Client: What is the starting design, and how does it sit?

Consultant: It is a nanobody against a nonstructural protein from an unclassified Microviridae phage.

The target sequence is: MMMQIFAVRDSAVEGFMQPFFSFSRAAAVRSLTEAVNDPKHEFFKHASYYALYHLGAFDDANGTIIPLQSGLPEPIISCSDLLNKA

The starting nanobody is: QVQLQESGGGLVQAGGSLRLSCAASGRTADNFNMGWFRQAPGKEREFVAAIIGGVGSTNYADSVKGRFTISRDNAKNTVYLQMNSLKPEDTAVYYCAAADIFGRSPTYDYWGQGTQVTVSS

A model of the two together, with the target as the first chain:
Amino acid sequence: MMMQIFAVRDSAVEGFMQPFFSFSRAAAVRSLTEAVNDPKHEFFKHASYYALYHLGAFDDANGTIIPLQSGLPEPIISCSDLLNKA
Amino acid sequence: QVQLQESGGGLVQAGGSLRLSCAASGRTADNFNMGWFRQAPGKEREFVAAIIGGVGSTNYADSVKGRFTISRDNAKNTVYLQMNSLKPEDTAVYYCAAADIFGRSPTYDYWGQGTQVTVSS
């Protein structure tokens, strides 16, 4: 099975937070939206610092990490664009 | 933020089965790496089983492989631990724990209060 790899980038520290797996970009954005719209979460308080990136894929059948065609993380959406989209 | 509540513990004879439940409230459980831990009196807390947020891959301690199964029901926002072929050595307080997939470290920061499992010989 192909598992997509995502991470949130924190521009205030110029780095990526820990990666996580999801089945699709849509599923990853849905999960991120929950965190962004939680008033106690850092993503709610400082949404403009955080953006979601697609890093590649993992094939669990053979243990292969598959990079994006560009070899670079691909930006998907800023957390500021997810505010008020409950 | 997520709140966790375990249930399903009790007294069972060796060789028996129990199913523990961890009900999550707040954010959806698949936004967290969820784990079961246990602590026997006088011992350190030990890892039992985990299910990763999102895709739901699982991992088990060697001592429970083949006997315990972790699962997640997203519709009920609940994580389960099916415990079969129970041994007296499985006697402990069992804790459900969660690590935010959007956290800054891979640590379990959210814990339930625990449920007692006692396996009689």
């Amino acid at each position: 099975m192909m598992m997509q790899i995502f991470a949130v980038r924190d521009s205030a520290v110029e780095g990526f937070m820990q990666p996580f797996f999801s089945f699709s970009r849509a599923a990853a954005v849905r999960s991120l939206t929950e965190a962004v719209n939680d008033p106690k979460h850092e993503f709610f308080k400082h949404a403009s610092y955080y953006a979601l990136y697609h890093l590649g894929a993992f094939d669990d059948a053979n243990g292969t990490i598959i990079p994006l065609q560009s070899g670079l993380p691909e930006p998907i959406i800023s957390c500021s664009d997810l505010l008020n989209k409950a | 933020q997520v709140q966790l509540q375990e249930s399903g513990g009790g007294l069972v004879q060796a060789g028996g089965s129990l199913r523990l439940s961890c009900a999550a409230s707040g954010r959806t459980a698949d936004n967290f790496n969820m784990g079961w831990f246990r602590q026997a009196p006088g011992k350190e807390r030990e890892f039992v089983a985990a299910i990763i947020g999102g895709v739901g891959s699982t991992n088990y301690a060697d001592s429970v492989k083949g006997r315990f199964t972790i699962s997640r029901d997203n519709a009920k926002n609940t994580v389960y631990l099916q415990m079969n072929s129970l041994k007296p050595e499985d006697t402990a307080v069992y804790y459900c724990a969660a690590a935010d997939i959007f956290g800054r470290s891979p640590t379990y920061d959210y814990w339930g209060q625990g449920t007692q499992v006692t396996v009689s010989s």

Numbering runs sequentially along each chain, without an antibody scheme. Structures and binding changes alike are computed, not measured. CDR1 lies along the target helix bearing Ser31, Glu34 and Ala35, CDR2 meets the strand around target Phe21, and CDR3 reaches between helix and strands. Each candidate is compared with the template, the best design so far.

Client: What about S57R with F102L? Binder Ser57 grazes target Met3, while Phe102 nestles among target Val8, Phe20, Ser31, Leu32, Ala35 and Phe43.

Consultant: Predicted affinity falls sharply, and no reliable pose emerges. Leucine may underfill that largely hydrophobic pocket, though Arg57 could share the blame.

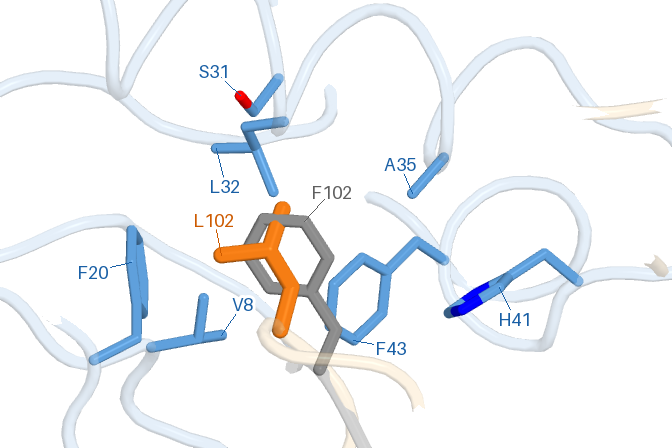
F102L, overlaid on the template's pose, is shown near target Phe20, Leu32 and Phe43, with the old side chain gray, the new orange and target residues blue. These views use one predicted model apiece and draw its polar contacts as dashes; only those that persist from model to model count as bonds in the text.

Client: And D100E with G103L? Both binder residues make backbone hydrogen bonds to target Gln18, and Asp100 also bonds to target His41.

Consultant: The pair is computed to be unfavorable. Its placement is uncertain, but longer side chains might crowd this closely held stretch of CDR3.

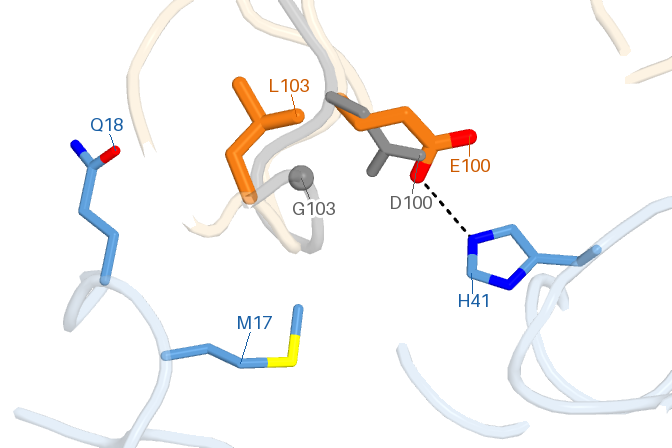
D100E and G103L are shown with target Met17, Gln18 and His41.

Client: How about N31I and I101Y? Binder Asn31 hydrogen-bonds to target Ser31, and Ile101 rests on target Phe20.

Consultant: They come out far behind in the prediction, without a dependable pose. Either bulkier replacement could be hard to accommodate.

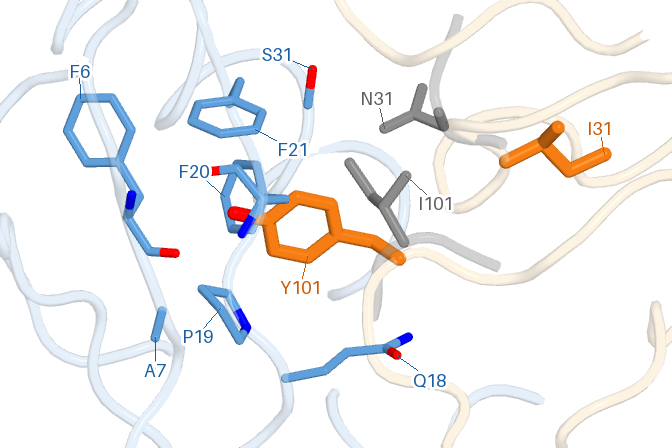
I101Y and N31I, overlaid on the template's pose, appear near target Phe20 and Ser31.

Client: What of R27K with I101V? Binder Arg27 lies against target Ala35, and Ile101 against target Phe20.

Consultant: This is predicted to diminish binding greatly, leaving the pose unresolved. Both mutations preserve chemical character, so exact shape may matter at one or both positions.

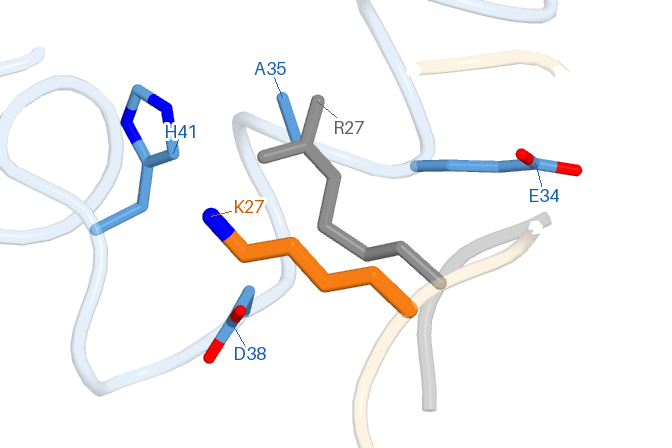
R27K is shown with target Glu34, Ala35, Asp38 and His41.

Client: And S105D alone? Binder Ser105 only brushes target Gln18.

Consultant: Predicted affinity rises, and this becomes the template. Asp105 also just brushes that glutamine, so the contacts don't explain the gain.

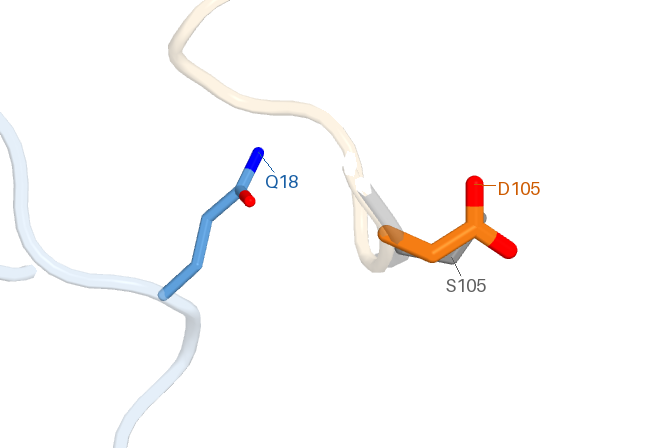
S105D is shown beside target Gln18.

Client: What about F102Y with R104K? Binder Phe102 fills its pocket, while Arg104 forms a salt bridge with target Asp10, touches target Met17 and hydrogen-bonds to target Tyr50.

Consultant: The combination is computed to be strongly unfavorable, with no trustworthy pose. A hydroxyl may suit the greasy pocket poorly, and lysine lacks arginine's broad hydrogen-bonding head.

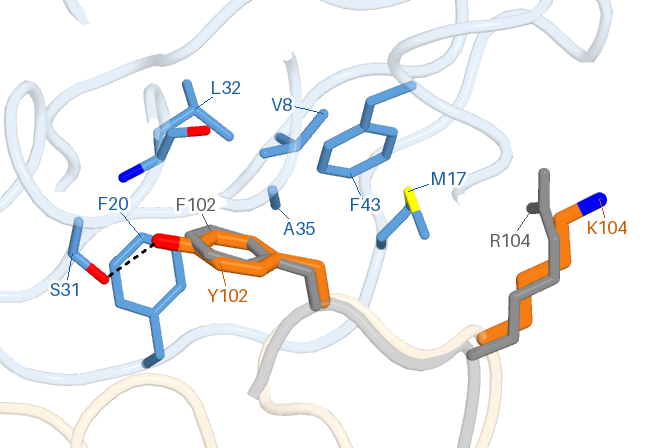
F102Y and R104K are shown with target residues including Met17, Phe20 and Phe43.

Client: And R27V with G53F? In this template, binder Arg27 lies along target Glu34, Ala35 and Asp38, and Gly53 skims target Phe21.

Consultant: Predicted affinity drops steeply, and the nanobody cannot be placed with confidence. Valine gives up length and positive charge beside acidic residues, and the new ring may lack room.

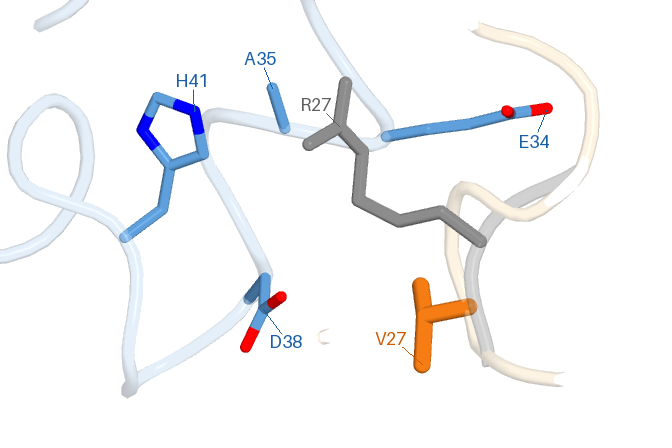
R27V is shown with target Glu34, Ala35, Asp38 and His41.

Client: How do N31S and G103S fare? Binder Asn31 leans on target Ser31, and Gly103 has its backbone bond to target Gln18.

Consultant: They come out behind in the prediction. The binder's new Ser31 hydrogen-bonds to target Ser31, and binder Asp30 gains a salt bridge to target Arg30. However, the Gln18 bond goes, as does binder Arg27's contact with target Asp38. Which change dominates is unclear.

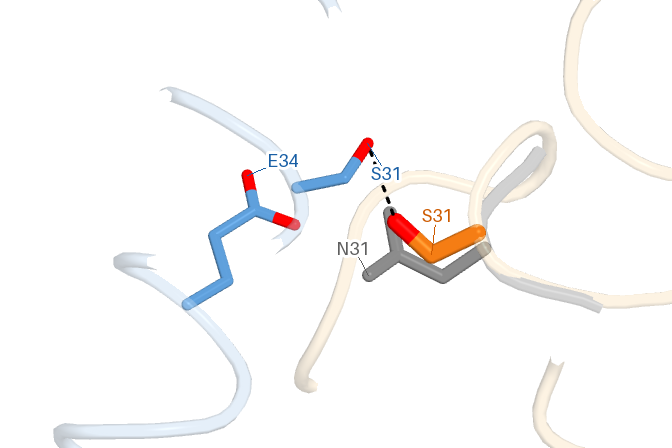
N31S is shown with target Ser31 and Glu34.

Client: What about G54I with R104F? Binder Gly54 hardly meets target Phe21 and Phe23, while Arg104 engages target Asp10, Met17 and Tyr50.

Consultant: Together they are predicted to diminish binding. Ile54 gains packing on target Phe20, Ser22 and Ser31, and Phe104 touches target Met17, Glu42 and Tyr50. Losing the salt bridge, the Tyr50 hydrogen bond and binder Gly103's backbone bond probably outweighs that.

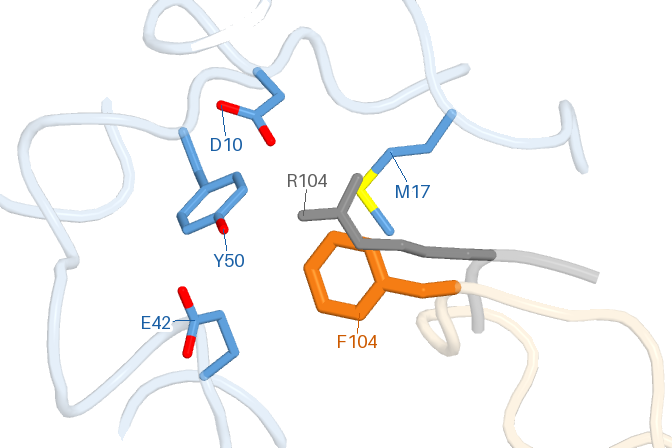
R104F is shown with target Asp10, Met17, Glu42 and Tyr50.

Client: And N31G with G54L? Binder Asn31 rests on target Ser31, and Gly54 has only those faint contacts with the phenylalanines.

Consultant: This candidate is predicted to boost binding and becomes the template. Leu54 settles against target Phe20, Ser22 and Ser31, while Gly31 scarcely touches the helix. Binder Asp30 pairs with target Arg30, though Arg27 leaves target Asp38. Added packing and the salt bridge plausibly help, but neither mutation can be credited separately.

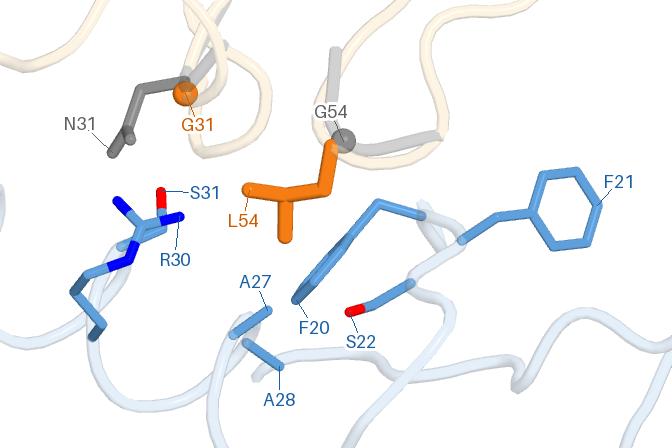
G54L and N31G are shown with target residues including Phe20, Ser22, Arg30 and Ser31.

Client: What does R27Y do? Binder Arg27 now contacts target Glu34 and Ala35.

Consultant: It lands far behind in the prediction, with no convincing pose. As a lone mutation, it ties the loss to this position. Given the lysine and valine candidates too, arginine's particular reach and charged head may suit this acidic edge.

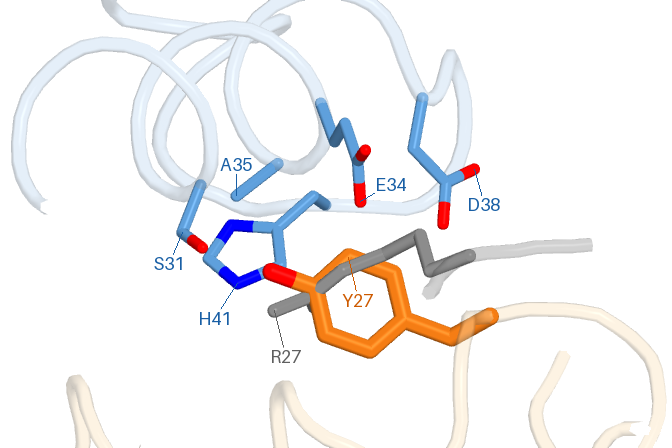
R27Y is shown with target residues including Glu34, Ala35 and Asp38.

Client: And D30S with D100S? Binder Asp30 pairs with target Arg30, and Asp100 bonds to target His41.

Consultant: Predicted affinity falls a long way, and the pose is uncertain. Removing both carboxylates probably weakens two polar anchors at once.

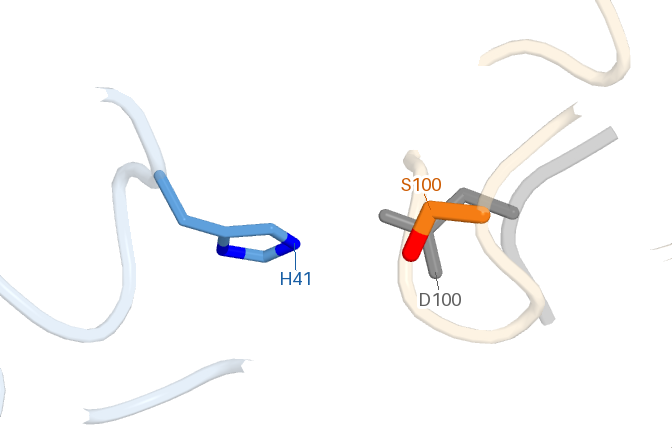
D100S is shown beside target His41.

Client: What about D30S with L54G? These binder positions supply the salt bridge to target Arg30 and the packing on target Phe20, Ser22 and Ser31.

Consultant: That is computed to be highly unfavorable. Ser30 merely grazes target Ser31, and Gly54 target Phe21. Both interactions vanish, which likely explains the loss.

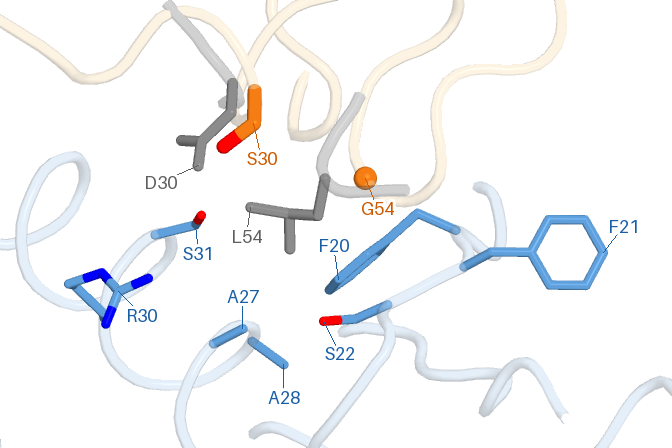
L54G and D30S are shown with target residues including Phe20, Ser22, Arg30 and Ser31.

Client: And I52R with L54G? Binder Ile52 has no consistent target contact, while Leu54 sits between the target's strand and helix.

Consultant: These are predicted to diminish binding severely. Arg52 hardly reaches target Gln18, and Gly54 loses the packing. Binder Arg104 gains contact with target Met17, but Gln1 loses its backbone bond to target Asp38. Both candidates that remove Leu54 suffer, suggesting its bulk matters.

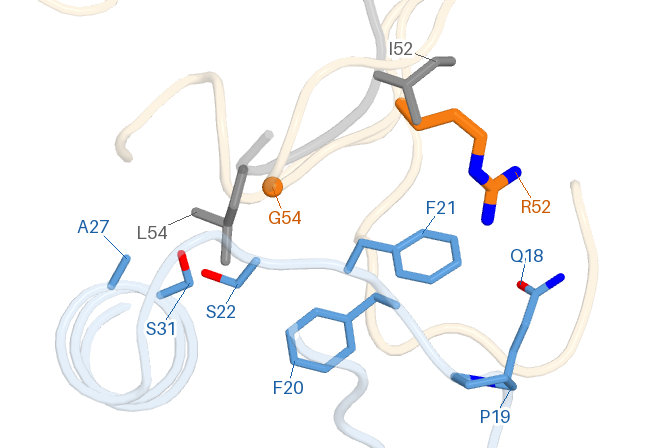
L54G and I52R are shown with target residues including Gln18, Phe20 and Ser22.

Client: How about D30E with G31D? Binder Asp30 holds target Arg30, and Gly31 lightly touches target Ser31.

Consultant: Predicted affinity plunges. Glu30 loses the salt bridge, and Asp31 hydrogen-bonds to target Ser31 but sits near the like charge of target Glu34. Binder Arg27 loses its helix contacts and Gln1 its backbone bond, despite small gains in CDR3. Repulsion may be displacing CDR1.

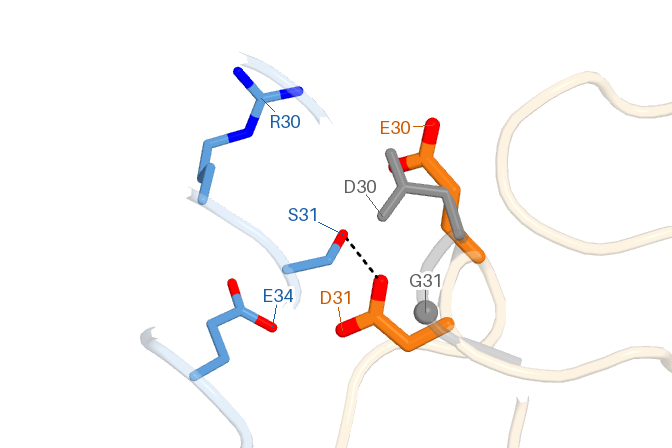
G31D and D30E are shown with target Arg30, Ser31 and Glu34.

Client: And A29V with G103S? Binder Ala29 makes no lasting target contact, and Gly103 bonds through its backbone to target Gln18.

Consultant: The pair comes out ahead in the prediction and is carried forward. Val29 still has no steady contact, and Ser103 trades the bond for a brush with target Met17. Binder Arg104 gains packing on that methionine but loses its links to target Glu42 and Tyr50. These contacts don't explain the gain, and G103S also appears in a losing candidate, so context probably matters.

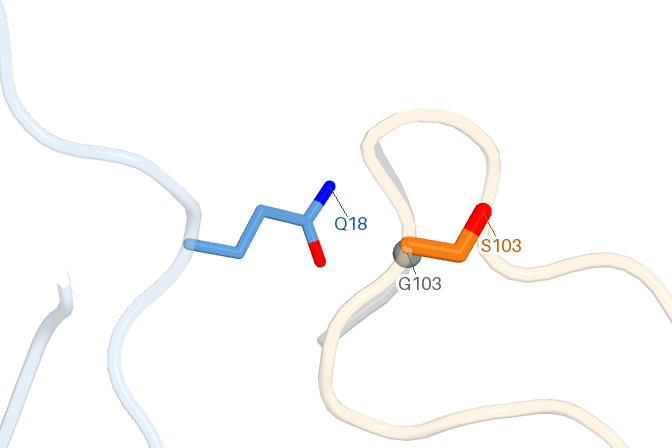
G103S is shown beside target Gln18.

Client: Which design is best overall?

Consultant: That last one, combining A29V, N31G, G54L, G103S and S105D. It is far ahead of the start in the prediction, with a confidently modelled interface.

Its sequence is: QVQLQESGGGLVQAGGSLRLSCAASGRTVDGFNMGWFRQAPGKEREFVAAIIGLVGSTNYADSVKGRFTISRDNAKNTVYLQMNSLKPEDTAVYYCAAADIFSRDPTYDYWGQGTQVTVSS

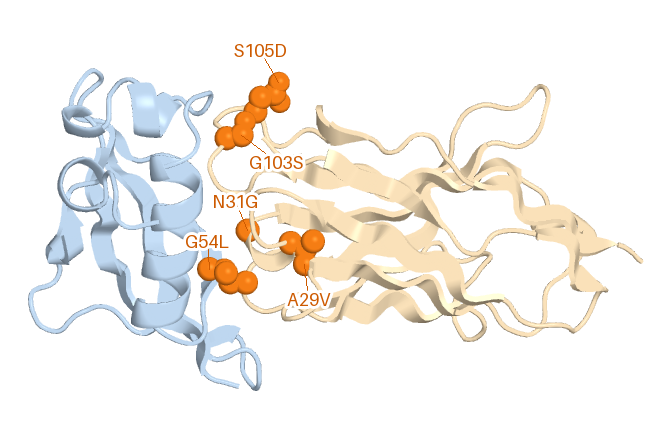
The final complex shows the target in pale blue, the binder in pale orange and the changed side chains as orange spheres.

Client: So what does this target want from a binder?

Consultant: The predictions favor a hydrophobic center: binder Phe102 in the pocket, Ile101 on target Phe20, Leu54 between strand and helix, and Val55 along the strand. Around it, they favor binder Arg27 near target Glu34, Asp30 against target Arg30, Asp100 at target His41 and Arg104 against target Asp10. Aspartate is preferred to serine at binder position 105, and glycine at 31 works alongside Leu54.

Most of this rests on paired mutations, so individual roles remain inferences. With that caveat, the predictions argue against stripping the side chain from binder position 54, placing negative charge near target Glu34, or replacing the anchoring residues, even with close chemical relatives.